Fitting a small helical binder to a DUF721 protein

The site on this DUF721 domain-containing protein from Chromatiales mixes greasy side chains with histidines and long, positively charged ones, across a helix and a sheet. Covering nonpolar surface is rewarding, but stripping water from a charge is costly unless it finds a partner. Our 66-residue minibinder must manage both.

Target sequence: MLAGNDLSQLVLRAREAGELDARVRTLLPDELAAHVTGAVLHEHTVVILADSAAWATRIRFHAPELVARLAPRYDGAVTRVHVKVRPTR

Starting binder: SLEDYSDEEIEEILDAVENYLLTMLAVLEDDEEFPQSPETRREIRELKMILEIVRELKRRQREKNQ

All structures and outcomes here are a model's predictions, plausible but untested. Each candidate carries several swaps in the binder and is compared with the reference, the best design so far.

The Tyr20Ser + Leu22Ser + Leu28Glu candidate is predicted to lose much of its affinity. In the binder's first helix, Tyr20 lies across target Leu10, Arg13, Ala14, Ala17 and Val40, a span serine cannot cover. Glu28 gives up most of leucine's contact with target His42, and the binder shifts. Lost nonpolar packing is the likely cause.

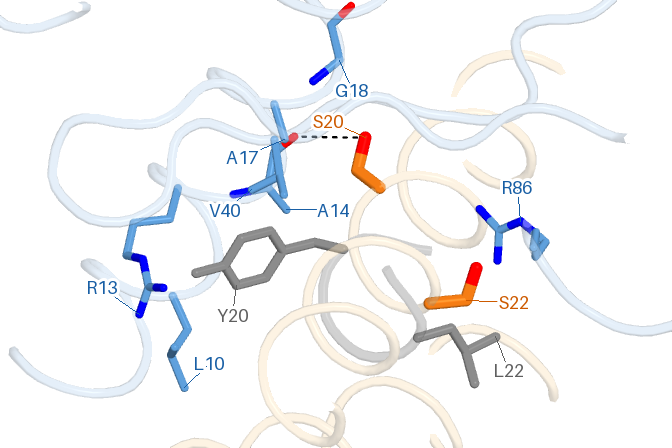
Tyr20Ser and Leu22Ser near target Ala14, Ala17 and Arg86, with old side chains gray, new ones orange and target residues blue. In every panel, a dashed line is a polar contact in that particular model; some don't hold up in repeat predictions, and the text doesn't count them.

Against the reference, Thr23Asp + Glu33Ala + Ile50Leu is computed to be better. In the first helix, Asp23 turns threonine's hydrogen bond to target Arg86 into a salt bridge, a pairing of opposite charges. Loop residue 33 trades its salt bridge with target Arg80 for a backbone hydrogen bond, and Leu50, in the second helix, settles against target Leu10. Any of these may contribute, and all carry forward in the new reference.

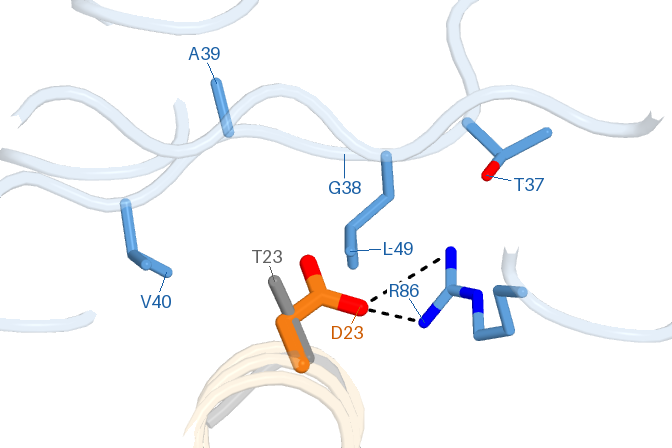
Thr23Asp near target Leu49 and Arg86.

So, Leu2Asn + Met24Phe + Phe34Leu + Ile53Phe versus the reference: predicted binding is weaker. The new phenylalanines keep their predecessors' partners. But Asn2 lets go of target Leu7, and loop residue Leu34 loses the ring's hold on target His42, Thr45 and Val47, either of which could explain the decline.

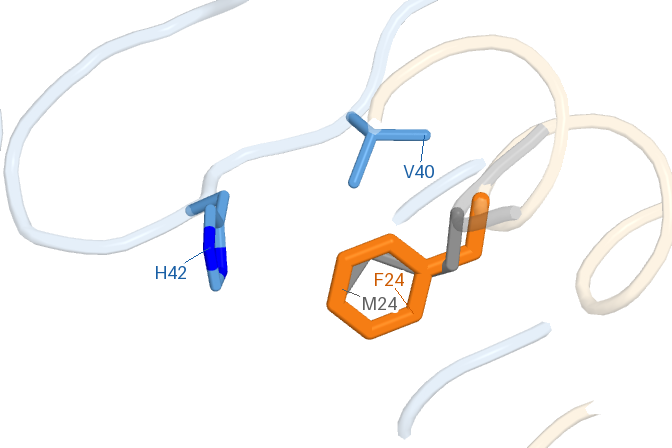
Met24Phe beside target Val40 and His42.

Ile10Val + Val27Ala + Ala33Ile + Leu50Thr seems to help binding in the model. Ile33 keeps the backbone bond to target Arg80 and extends its packing from target His82 to Val47 and Lys84, plausibly filling space that alanine leaves open. The smaller Ala27 still meets target Val47, Thr50 adds target Leu2, and Val10 has no lasting contact. This candidate becomes the reference, with all four swaps.

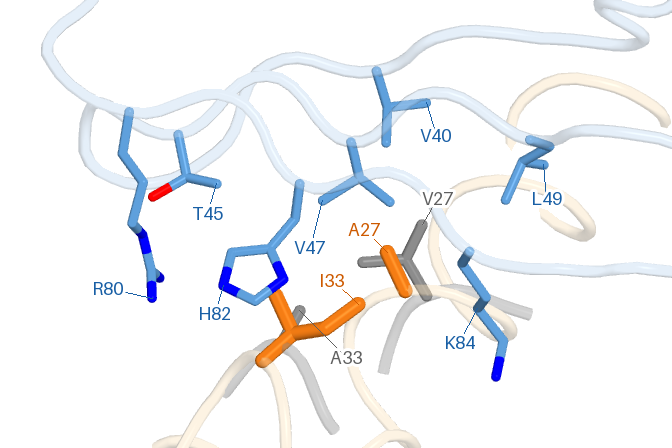
Ala33Ile and Val27Ala near target Val47, His82 and Lys84.

The expected effect of Leu2Ile + Ala16Lys + Asp23Pro + Leu28Ala on affinity is strongly detrimental. The reference's Asp23 pairs with target Arg86 and Arg89. Proline cannot, and lacking an amide hydrogen, it may also strain the helix. Ala28 meanwhile falls short of target His42.

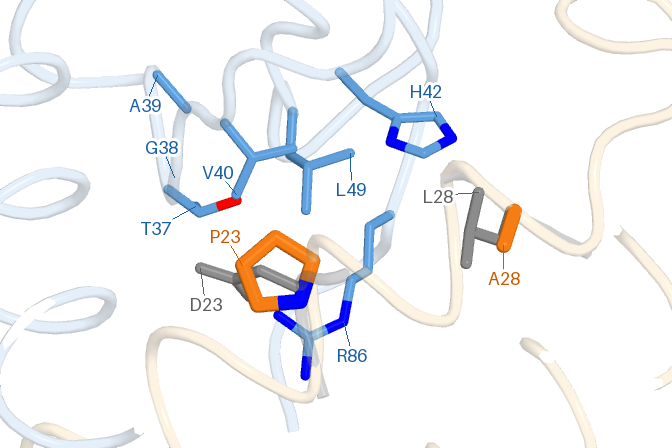
Asp23Pro and Leu28Ala near target Val40, His42 and Arg86.

In summary, Leu2Ile + Tyr5Leu + Leu22Ile + Phe34Leu is a predicted setback. None of the new side chains holds steadily to the target. Ile2 leaves target Leu7, Ile22 leaves target Arg89, and Leu34 again fails to replace the ring, suggesting that greasiness needs the proper shape.

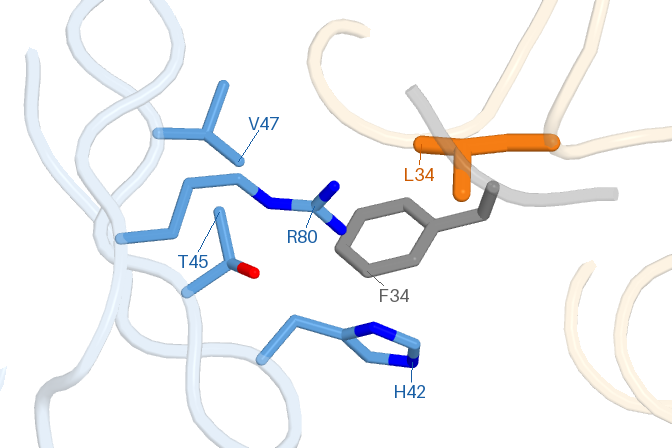
Phe34Leu near target His42, Thr45 and Val47.

The Tyr20Phe + Leu22Gln + Ala26Glu + Leu28Met candidate is expected to keep roughly the reference's affinity. Phe20 covers the same target residues as tyrosine, so the hydroxyl appears dispensable, and Met28 still rests on target His42. Glu26 gains a salt bridge to target Lys84 while Gln22 loosens from target Arg89. The reference stays.

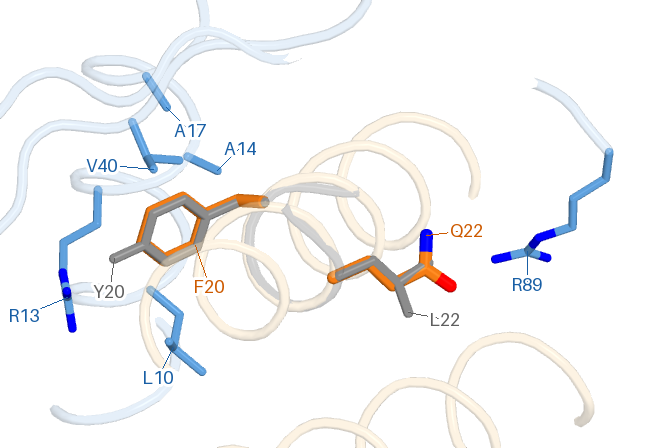
Tyr20Phe and Leu22Gln near target Ala14, Val40 and Arg89.

Compared with the reference, Ser1Leu + Ala27Ser + Ile33Glu + Ile53Phe comes out worse in the prediction. Glu33 hydrogen-bonds to target His82 but forfeits isoleucine's packing and the backbone bond to target Arg80. Leu1 gains contact with target Leu7, Ser8 and Val11, apparently too little to compensate.

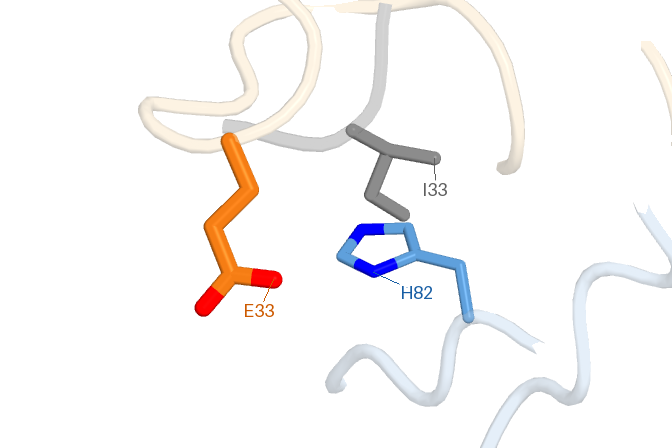
Ile33Glu beside target His82, with the old binder laid onto the new pose.

With Val17Phe + Asp23Gln + Phe34His, modelled binding is far weaker. Neutral Gln23 loses the salt bridges to target Arg86 and Arg89, and His34, though aromatic, finds no stable partner. Bulky Phe17 exchanges target Val11 for Arg13, and the whole binder moves, which makes blame hard to assign.

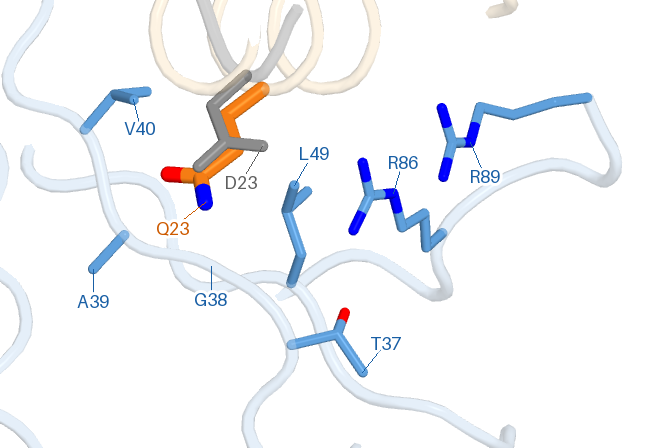
Asp23Gln near target Gly38, Arg86 and Arg89.

Ile13Leu + Asp23Met + Met24His + Ala27Gln seems to hurt predicted binding badly. Met23 lies against target Gly38 and Val40 but offers the arginines no charge. His24 hydrogen-bonds to target His42 while leaving Val40, and Gln27 brings a polar amide against target Val40 and Val47, probably a poor match.

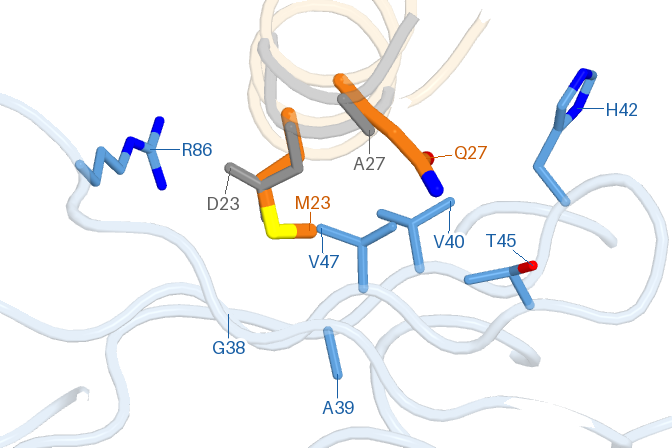
Asp23Met and Ala27Gln near target Gly38, Val40 and Val47.

From Leu21Val + Glu32Gln + Glu43Gln, essentially no effect on affinity is expected. Binder positions 21 and 32 only graze the target to begin with. Gln43, in the second helix, removes a negative charge close to the target's own Glu43, but any relief goes unseen, and the swaps are not kept.

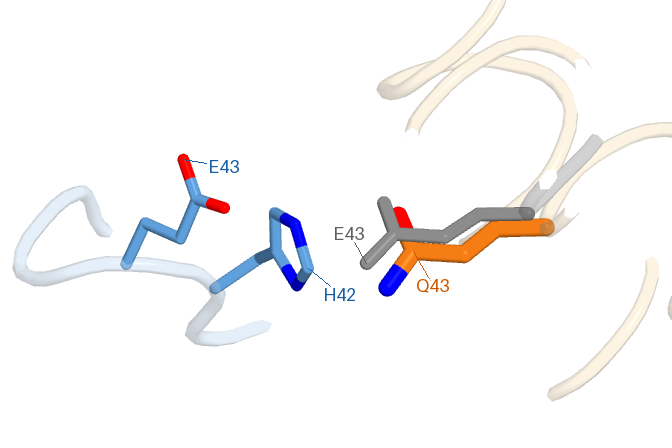
Binder swap Glu43Gln near target His42 and Glu43.

Asn19Tyr + Tyr20Glu + Asp30Trp + Ile53Phe amounts to a large predicted setback. Glu20 retains target Ala14 and Ala17 but loses Arg13 and Val40, putting a charge where a ring lay. In the loop, Trp30 abandons aspartate's salt bridge to target Lys84. A hydrogen bond from Tyr19 to the backbone of target Thr37 does not rescue the candidate.

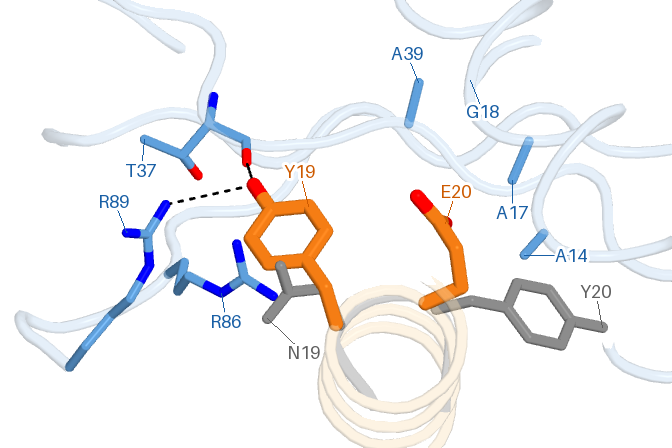
Tyr20Glu and Asn19Tyr near target Ala14, Ala17 and Thr37.

The Ser1Thr + Leu2Glu + Phe34Ile + Ile53Met candidate is predicted to lose affinity. The binder's first residues release target Leu7 and Ser8, and Ile34 merely brushes target Val47, seemingly too short to stand in for the ring. Met53 preserves the contacts with target Met1 and Leu2.

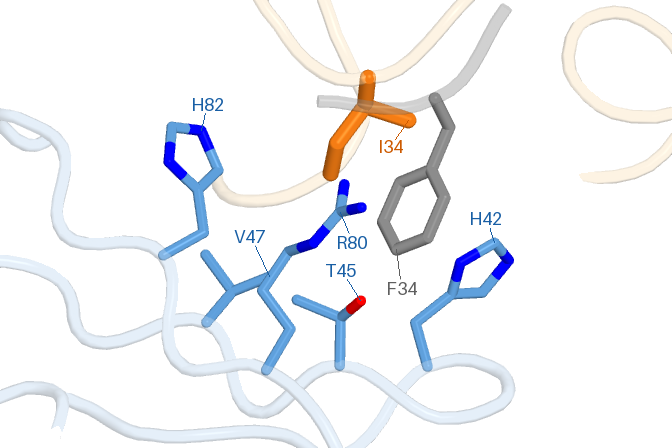
Phe34Ile near target His42, Thr45 and Val47.

Beside the reference, Asp23Tyr + Asp30Glu + Ile33Met + Phe34Tyr is computed to be far worse. Tyr23 hydrogen-bonds to the backbone of target Thr37, and Tyr34 to target His42. Yet the salt bridges from binder positions 23 and 30 vanish, and Met33 retains only target His82. The new hydrogen bonds probably cannot repay those losses.

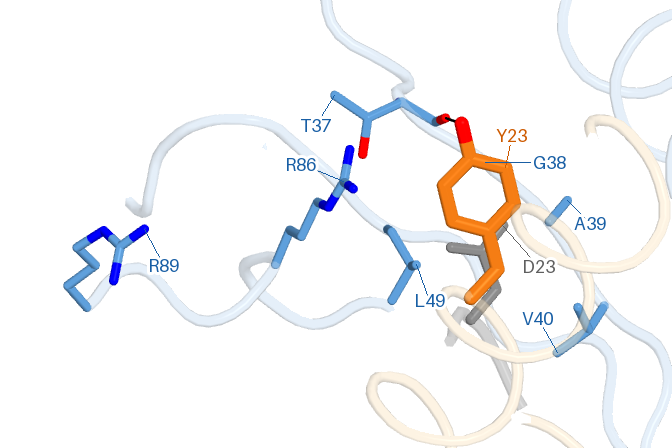
Asp23Tyr near target Thr37, Leu49 and Arg86.

So, Ala16Ile + Leu21Ile + Ala26Glu versus the reference: predicted binding is about the same. Ile16 packs against target Ala14, and Glu26 again pairs with target Lys84. However, Asp23 loses target Arg89 and Thr50 loses target Leu10, so gains and losses may cancel. The reference is unchanged.

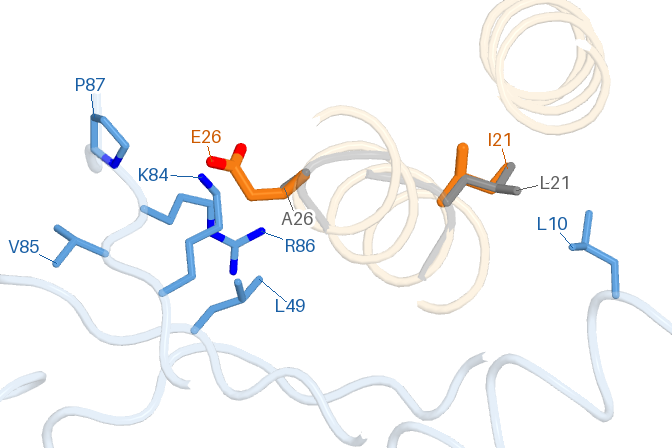
Ala26Glu and Leu21Ile near target Lys84, Arg86 and Leu10.

Asn19Ser + Asp23Ser + Ile33Val + Gln61Asn seems to hurt binding in the model. Ser23 offers target Arg86 a hydrogen bond in place of a charge, and Ser19 loses target Arg89. Val33, one carbon smaller than isoleucine, keeps target Arg80 and His82 but misses Val47 and Lys84. Position 61 stays outside the interface.

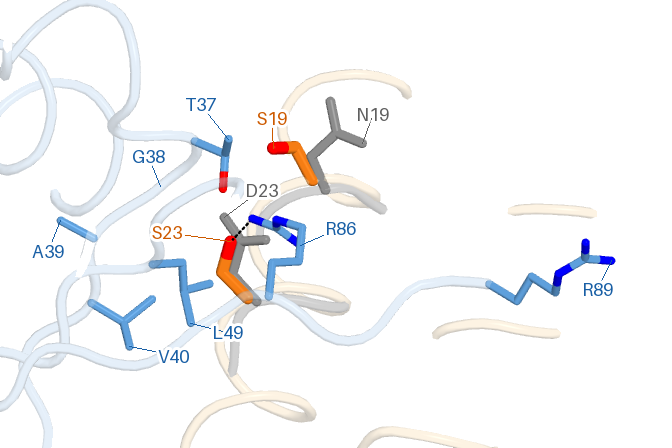
Asp23Ser and Asn19Ser near target Arg86 and Arg89.

The predicted effect of Tyr5Gln + Ala26Tyr + Phe34Asp is detrimental. Tyr26 spreads over target Leu49, Lys84, Val85 and Arg86, where alanine makes little contact. But Asp34 loses all of the ring's packing, and neighboring Ile33 slips off target Val47, which likely outweighs the gain.

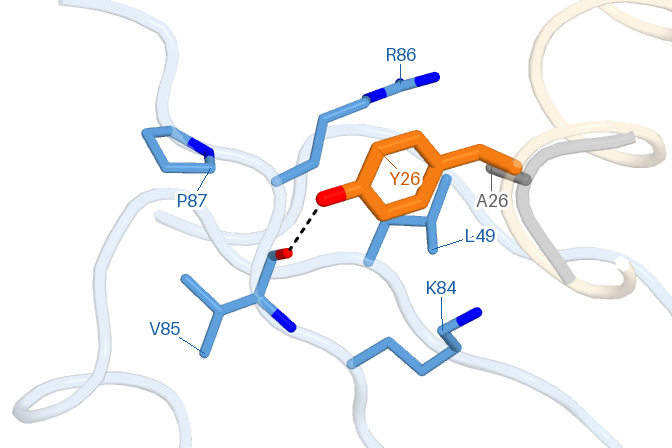
Ala26Tyr near target Leu49, Lys84, Val85 and Arg86.

In summary, Leu21Ile + Asp30Glu + Glu43Arg is a computed setback. Arg43 could in principle pair with target Glu43, but forms no lasting contact. Glu30 keeps aspartate's charge yet loses the salt bridge to target Lys84, suggesting that length matters too. Binder Ile33 also loses target Val47.

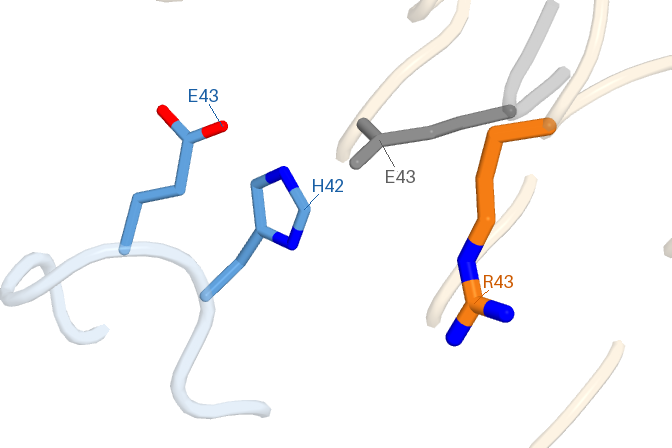
Binder swap Glu43Arg near target His42 and Glu43.

The best design overall is therefore the fourth candidate, which differs from the start by Ile10Val + Thr23Asp + Val27Ala + Glu33Ile + Ile50Thr and has a confidently predicted interface.

Final binder: SLEDYSDEEVEEILDAVENYLLDMLAALEDDEIFPQSPETRREIRELKMTLEIVRELKRRQREKNQ

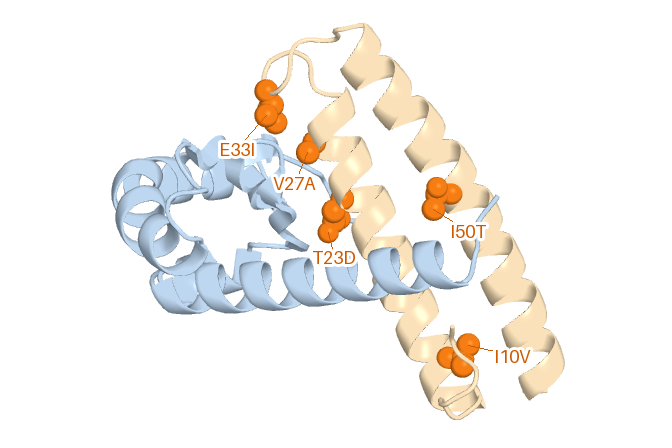
The final complex, with the target pale blue, the binder pale orange and the side chains changed from the start as orange spheres.

Because swaps always come in groups, the lessons for single positions are inferences. The predictions favor an aromatic ring, tyrosine or phenylalanine, at binder position 20, bridging the target's helix and Val40. They favor isoleucine at 33 and phenylalanine at 34 over the sheet around target Val47, His42 and His82, supported by nonpolar side chains at binder positions 24, 27 and 28. Charge belongs where it meets a partner: aspartate at 23 facing target Arg86 and Arg89, and aspartate at 30 facing target Lys84.

The predictions argue against small or charged residues at binder position 20, against removing the charge at 23 or lengthening the side chain at 30, and against every replacement tried for Phe34. Extra contacts at 16 and 26, or changing the charge at 43, bring no evident gain. This target appears to want close-fitting nonpolar surfaces, with short acidic side chains placed beside its basic residues.